# Reading a nanobody interface on a bacterial LysR family regulator

The starting design is a 115-residue nanobody, modelled against a mostly helical surface of a bacterial LysR family transcriptional regulator. All structures and binding outcomes here come from computation, and none is measured.

Target sequence: MRFRFKVWSEIDNRPLMGPGRYRLLSSLQQTGSINAAATEVGISYRRAWAQIREMEELLGHPLVVANRGGTDGGGTRLTAEAVKLIKQYEKLSRKMDRAVSASGAMLTE

Starting nanobody: QVQLVESGGALVQPGGSLRLSCAASGFLSSDDLLRWYRQAPGKEREWVAGMQVGSTPASYEDSVKGRFTISRDDARNTVYLQMNSLKPEDTAVYYCNVLSTRNYWGQGTQVTVSS

Predicted complex (target, then binder):
Amino acid sequence: MRFRFKVWSEIDNRPLMGPGRYRLLSSLQQTGSINAAATEVGISYRRAWAQIREMEELLGHPLVVANRGGTDGGGTRLTAEAVKLIKQYEKLSRKMDRAVSASGAMLTE
Amino acid sequence: QVQLVESGGALVQPGGSLRLSCAASGFLSSDDLLRWYRQAPGKEREWVAGMQVGSTPASYEDSVKGRFTISRDDARNTVYLQMNSLKPEDTAVYYCNVLSTRNYWGQGTQVTVSS
């Protein structure tokens, strides 16, 4: 028997980021493209943008910016704030993994 | 906890084909992402292909589109990367990755494309 968990953050009783949005931002960080990230996580391009905009509205700051620079001209990258959110979620996930594993050991002998 | 073990890396000639396998142990949710990455000598690890466990559509990096195919075997909890029309530029260590509530990585398997 194994325990699993779901965890999400909220602002003013509105969901901000759970596993789905975490995966969307993580995919965007890796792919550099909202379209590729949306495809990878199995949602439409429009829905991916809507989720990003909702998070930005709740937070009051951007999570994505267009790529800058003279060499590539396009694409999308995460803001430093978005990277921090991903890292915070991962850190919480590791703590929860340990807690769930400890509870499983107590139940199974 | 997910453990990943890649296999199938080899030396092949340009134009050849190769199939990589990644055996996953542990529970995979339908929302988890299955991905392949590669790292060429002296370069950063780059995303190659990905798909969601519970879904059929896959996403590919531009330089491998039409040549590489990611797939999974539902019964064996195994992810594959079929690589066709291989080029010297595809030479890299290939890594399997699962993204759930965090990243899980395999040890990597070496693919070398050389005449």
């Amino acid at each position: 028997m194994r325990f699993r968990f779901k965890v999400w953050s909220e602002i003013d009783n509105r969901p901000l980021m759970g596993p789905g949005r975490y995966r969307l931002l993580s995919s965007l960080q890796q792919t550099g493209s909202i379209n590729a990230a949306a495809t990878e996580v199995g949602i439409s391009y429009r829905r991916a943008w809507a989720q990003i905009r909702e998070m930005e509205e709740l937070l009051g700051h951007p999570l994505v910016v267009a790529n800058r620079g003279g060499t590539d001209g396009g694409g999308t990258r995460l803001t430093a704030e978005a990277v921090k959110l991903i890292k915070q979620y991962e850190k919480l996930s590791r703590k929860m993994d340990r807690a769930v594993s400890a509870s499983g050991a107590m139940l199974t002998e | 906890q997910v453990q990943l073990v890649e296999s199938g890396g080899a030396l092949v000639q340009p134009g050849g084909s190769l199939r990589l396998s990644c055996a996953a142990s542990g529970f995979l949710s339908s929302d988890d992402l299955l991905r392949w990455y590669r790292q060429a000598p002296g370069k950063e690890r780059e995303w190659v292909a990905g798909m969601q466990v519970g879904s059929t559509p896959a996403s590919y990096e531009d330089s491998v589109k039409g040549r590489f195919t990611i797939s999974r075997d539902d019964a064996r909890n195994t992810v594959y990367l079929q690589m066709n029309s291989l080029k010297p530029e595809d030479t890299a260590v290939y890594y399997c990755n699962v993204l759930s509530t965090r990243n899980y990585w395999g040890q990597g398997t070496q693919v070398t494309v050389s005449s």

Residues are numbered sequentially along each chain, without an antibody numbering scheme. The nanobody's CDR1 lies against the target's Arg23, Glu40 and Val41, and CDR2 meets Thr39 and Val41. CDR3 reaches from the target's Tyr22 and Arg23 to Ser93 and Asp97, while the framework touches Gln30, Thr31 and Glu40. Each design is compared with the baseline, the best one so far.

## S100E

The nanobody's Ser100, in CDR3, hydrogen-bonds through its backbone to the target's Arg23. What does a glutamate do here?

The design is predicted to bind better and becomes the baseline. Glu100 keeps the backbone bond and adds a salt bridge to the target's Arg4, probably because its long acidic side chain reaches a charge that serine leaves unused.

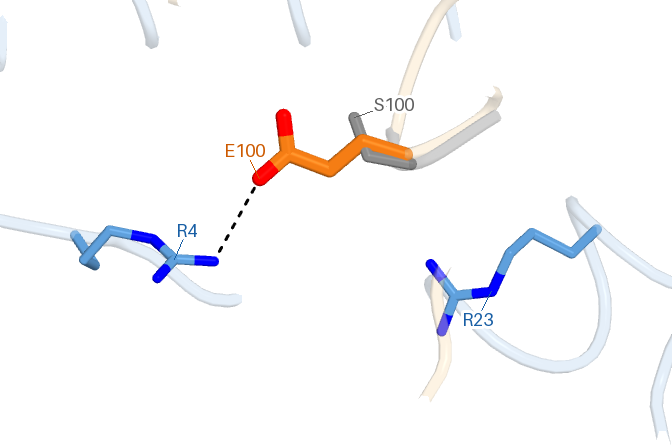
S100E near the target's Arg4 and Arg23, with the old side chain in gray, the new one in orange and target residues in blue. Throughout, dashed lines are the polar contacts of just the one model drawn; only those that persist from model to model count as bonds in the text.

## A58Q

Ala58 in CDR2 only grazes the target's Thr39. Is there room for a longer, polar glutamine?

Predicted binding is far worse, and no reliable pose emerges. So light a contact does not explain so large a loss, though the bigger side chain may disturb CDR2 itself.

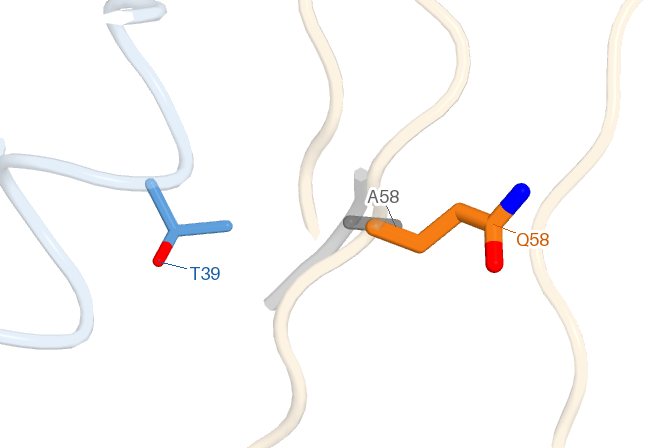
A58Q beside the target's Thr39.

## D31I

In the baseline, Asp31 of CDR1 holds the target's Arg23 by a backbone hydrogen bond. Can isoleucine take its place?

This design is predicted to bind far worse, and its placement is uncertain. A branched hydrocarbon may be a poor replacement for a negative charge next to an arginine.

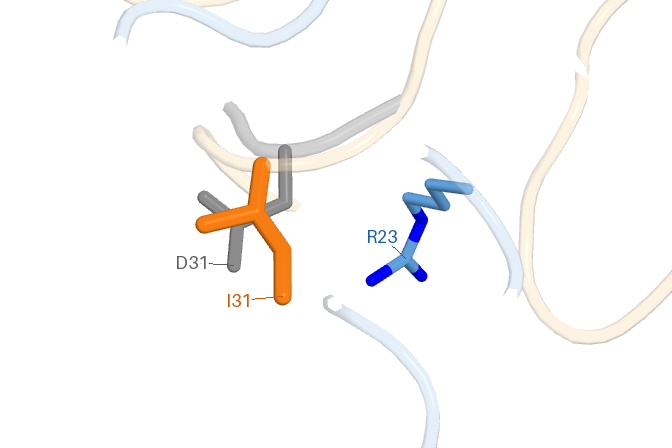
D31I beside the target's Arg23.

## D31Y

Would tyrosine, with its ring and hydroxyl, suit the spot where the nanobody's Asp31 backbone meets the target's Arg23?

Again the prediction is for far worse binding, with no dependable pose. Both replacements remove the charge and add bulk, so either effect could be responsible.

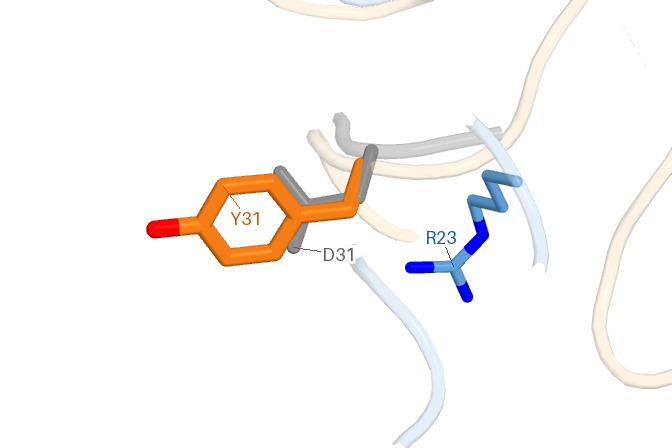
D31Y next to the target's Arg23.

## R35Y

The nanobody's Arg35 packs against the target's Glu40 and forms a salt bridge with it. How does tyrosine compare?

It is predicted to bind far worse, and the complex cannot be modelled with confidence. A rigid, neutral ring presumably fits this acidic neighbor less well than a flexible, positive arginine.

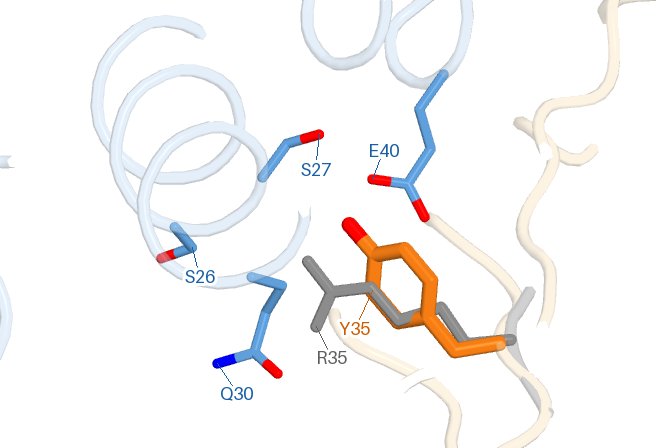
R35Y laid onto the baseline's pose, with the target's Ser26, Ser27, Gln30 and Glu40.

## G50S

Gly50 in CDR2 just brushes the target's Glu40. What follows from adding serine's small side chain?

Far worse binding is predicted, with no clear docking arrangement. The contacts give no explanation, although glycine may provide space or backbone freedom that serine lacks.

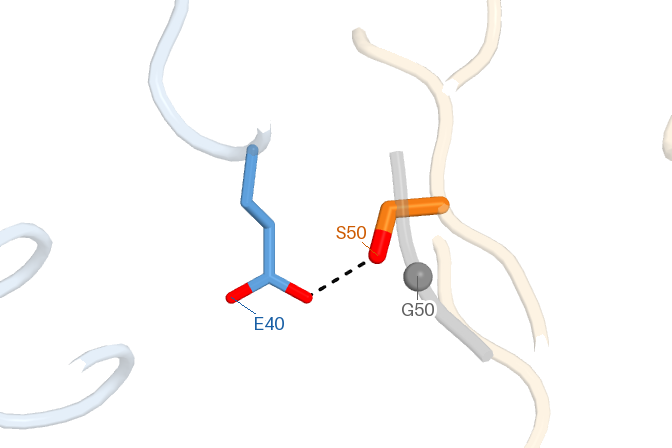
G50S near the target's Glu40.

## S59G

Ser59 of CDR2 now rests on the target's Ala36 and hydrogen-bonds to its backbone. What if glycine replaces it?

The design is predicted to bind worse. Gly59 makes only a faint contact with the target's Thr39, suggesting that serine's hydroxyl helps fasten this edge of the interface.

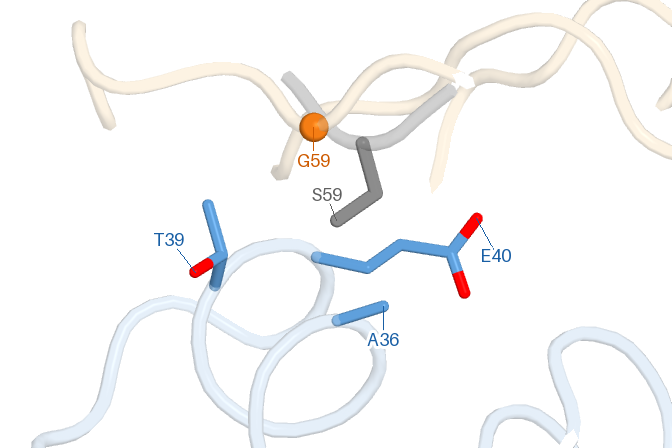
S59G with the target's Ala36, Thr39 and Glu40.

## R35I

The nanobody's Arg35 offers the target's Glu40 both packing and an opposite charge. Is isoleucine's packing enough?

Predicted binding becomes far worse, and the pose is unresolved. Like tyrosine, isoleucine seems to lack the combination of reach, flexibility and charge that suits this position.

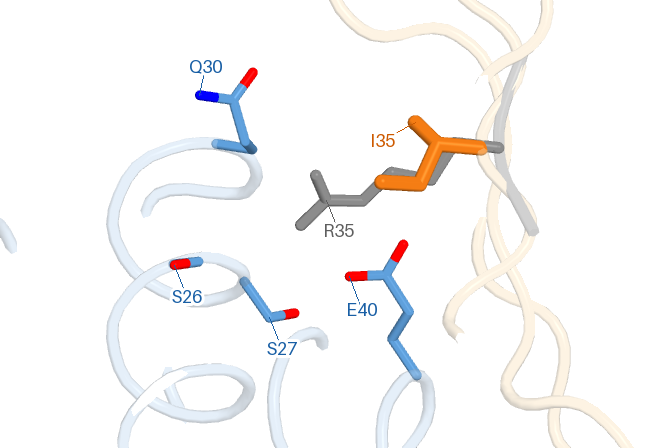
R35I laid onto the baseline's pose, among the target's Ser26, Ser27, Gln30 and Glu40.

## D31Y+S55R+P57N

The nanobody's Asp31 bonds to the target's Arg23, while Ser55 and Pro57 in CDR2 lightly touch Gly42 and Thr39, respectively. How do tyrosine, arginine and asparagine fare together in these places?

The combination is predicted to bind worse, without a trustworthy pose. D31Y is unfavorable alone and may contribute, but the effects of the CDR2 substitutions cannot be separated.

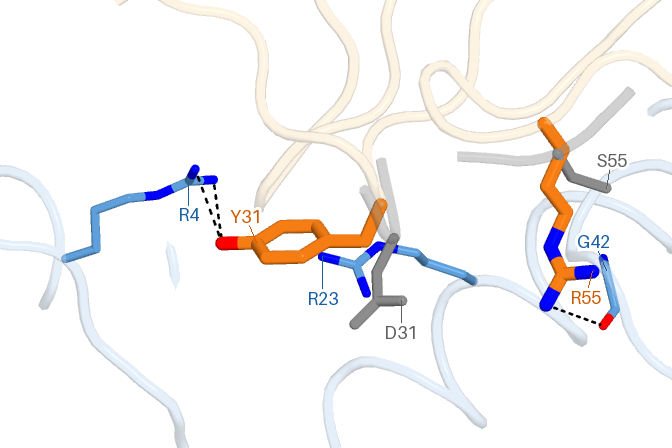
D31Y and S55R with the target's Arg4, Arg23 and Gly42.

## T101Q

Thr101 in CDR3 makes a backbone hydrogen bond to the target's Ser93. What changes with the longer glutamine?

Better binding is predicted, making this the new baseline. Gln101 keeps that bond, hydrogen-bonds to the target's Tyr89 and the backbone of Phe5 and Val7, and packs against Phe5, Pro19 and Tyr89. Its length apparently delivers an amide, which can both donate and accept hydrogen bonds, into a pocket. The gain comes even though the nanobody's Arg35 loses its salt bridge and its Arg102 now lies near the target's like-charged Arg94.

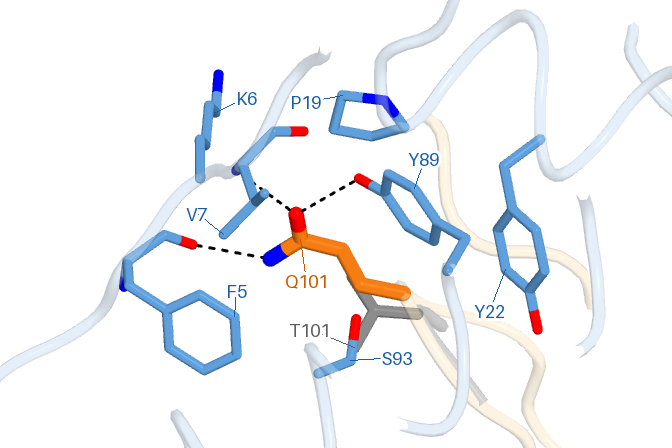
T101Q among the target's Phe5, Lys6, Val7, Pro19, Tyr22, Tyr89 and Ser93.

## D31G

The nanobody's Asp31 still meets the target's Arg23 through its backbone. Does it need a side chain at all?

With glycine, the design is predicted to bind worse. The backbone bond survives, and the nanobody's Ser29 gains a hydrogen bond to the target's Arg4. Bulk therefore seems an incomplete explanation for the earlier losses here, and a negative charge near the target's arginines probably matters too.

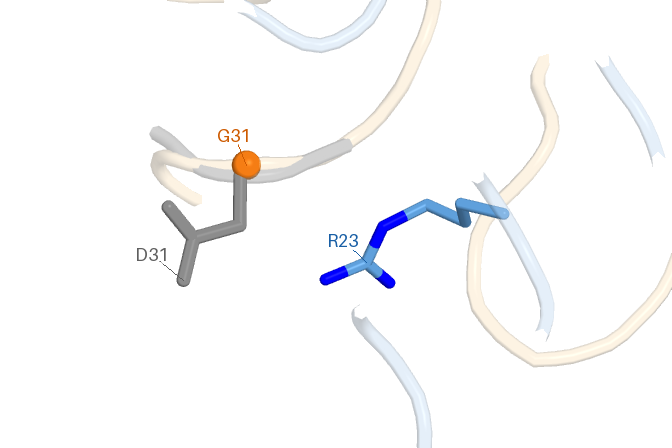
D31G beside the target's Arg23.

## R102H

Arg102 in CDR3 forms a salt bridge with the target's Asp97 and packs on Ser93 and Arg94, the latter sharing its positive charge. How does histidine handle these mixed surroundings?

This design is predicted to bind better and takes over as the baseline. His102 retains the packing and hydrogen-bonds to Asp97. Being mostly neutral, it likely relieves repulsion from Arg94 enough to outweigh the lost salt bridge.

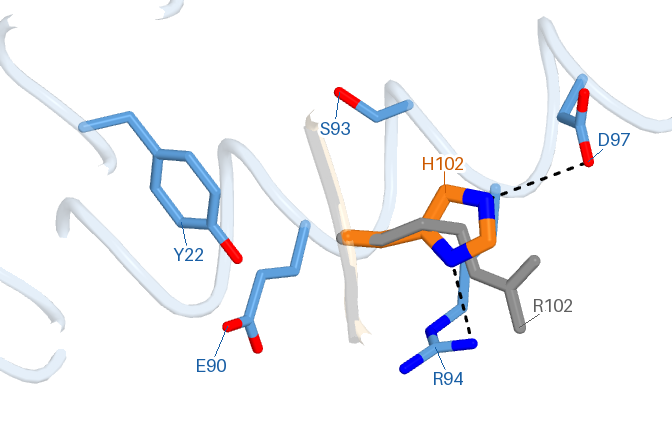
R102H with the target's Tyr22, Glu90, Ser93, Arg94 and Asp97.

## D32E

In this baseline, Asp32 of CDR1 forms a salt bridge with the target's Arg23. Does it matter if glutamate carries the same charge one carbon farther out?

Predicted binding is worse. Glu32 pairs with the target's Arg4 instead, while the nanobody's Phe27 loses its packing on Arg4 and Ser59 loses its packing on Ala36. The extra length may unsettle the surrounding fit.

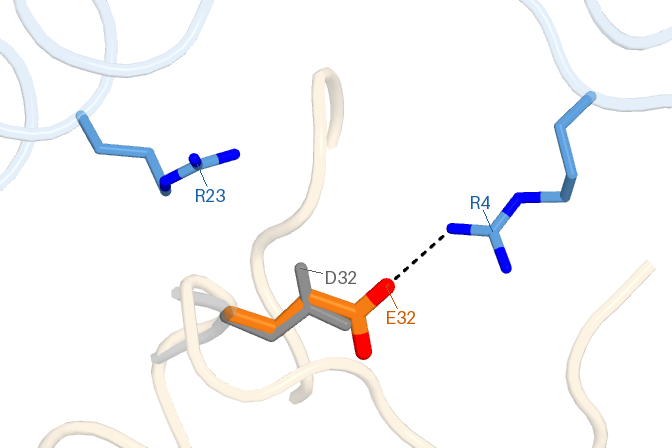
D32E with the target's Arg4 and Arg23.

## L33M+N103F+Y104N

Leu33 in CDR1 packs against the target's Arg23, Glu40 and Val41. In CDR3, Asn103 and Tyr104 hydrogen-bond to the target's Glu90 and Asp97, respectively. What happens with methionine, phenylalanine and asparagine in their places?

Together they are predicted to bind far worse. Met33 keeps the same partners, Phe103 leans on the target's Arg94, and Asn104 has no lasting contact. Salt bridges form from the nanobody's Arg35 to Glu40 and from Glu100 to Arg23, but Phe27 lets go of Arg4, and Asp31 and Asp32 lose their bonds to Arg23. Losing polar contacts in both CDRs plausibly explains the drop, though no single substitution can be blamed.

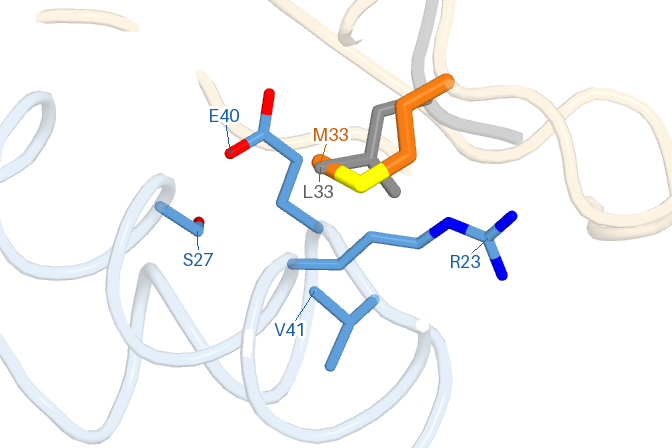
L33M with the target's Arg23, Ser27, Glu40 and Val41.

## D31E+L33I+V53A

The nanobody's Asp31 bonds to the target's Arg23, Leu33 packs on Arg23, Glu40 and Val41, and Val53 in CDR2 has no persistent contact. Where do glutamate, isoleucine and alanine leave the design?

It is predicted to bind better, and all three substitutions enter the baseline. Glu31 and Ile33 keep their predecessors' contacts, and Ala53 still has no regular partner. The nanobody's Arg35 regains its salt bridge to the target's Glu40 and adds a hydrogen bond to Ser26, while Asp32 loses its bridge to Arg23. CDR1 may be seated better with its charge preserved, but the credit belongs to the group.

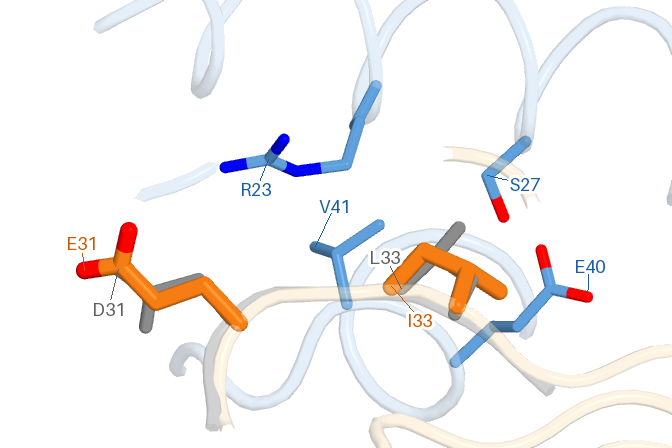
L33I and D31E with the target's Arg23, Ser27, Glu40 and Val41.

## R35T+S59W+Q101M

The nanobody's Arg35 engages the target's Ser26 and Glu40, Ser59 holds Ala36, and Gln101 bonds within the pocket by Phe5, Val7 and Tyr89. Can threonine, tryptophan and methionine serve in their places?

Far worse binding is predicted, and no convincing pose is found. The substitutions remove a charge, swap a small hydroxyl for a large ring and take away an amide. Any of these could hurt, and their shares are unknown.

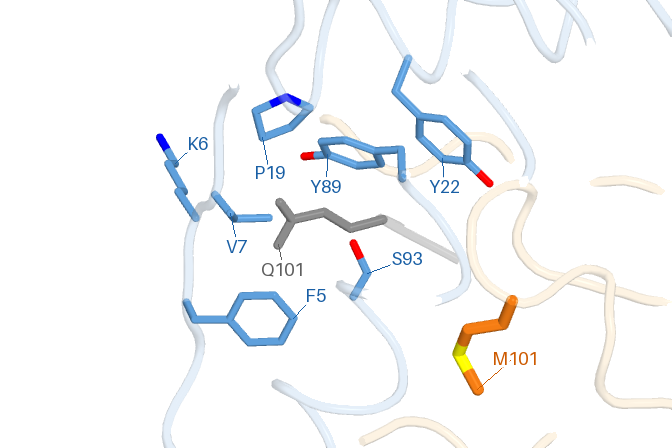
Q101M laid onto the baseline's pose, with the target's Phe5, Lys6, Val7, Pro19, Tyr22, Tyr89 and Ser93.

## What this target wants from a binder

The best design carries D31E+L33I+V53A+S100E+T101Q+R102H. It has a confidently modelled interface and is predicted to bind far better than the starting nanobody.

Final nanobody: QVQLVESGGALVQPGGSLRLSCAASGFLSSEDILRWYRQAPGKEREWVAGMQAGSTPASYEDSVKGRFTISRDDARNTVYLQMNSLKPEDTAVYYCNVLEQHNYWGQGTQVTVSS

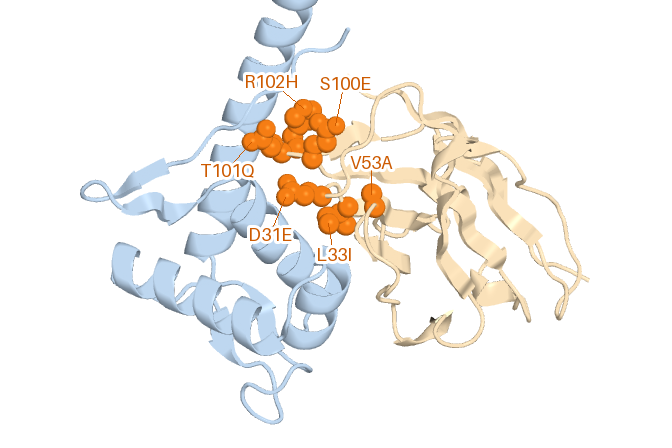
The whole final complex, with the target in pale blue, the nanobody in pale orange and side chains that differ from the start as orange spheres.

The predictions favor acidic side chains facing the target's Arg2, Arg4 and Arg23. The nanobody's Glu100 pairs with both Arg2 and Arg4 in the final model, Asp32 pairs with Arg4, and position 31 does best with aspartate or glutamate.

In the rest of CDR3, they favor glutamine at 101 for the target's Phe5, Val7 and Tyr89 pocket, and histidine at 102 near Arg94 and Asp97. Asn103 and Tyr104 supply hydrogen bonds to the target's Glu90 and Asp97, though neither is tested alone.

Along the target's Ser26 to Gly42 stretch, the predictions favor an aliphatic residue at nanobody position 33, arginine at 35 and serine at 59. The nanobody's Tyr37, Trp47 and Gln52 complete this face, and Leu99 packs on the target's Tyr22 and Arg23, but these are never varied.

The changes to avoid, as computed, are removing the charge at 31, lengthening Asp32, replacing Arg35 with a hydrophobic residue, stripping Ser59 of its side chain, and enlarging Gly50 or Ala58, however little those two seem to touch the target.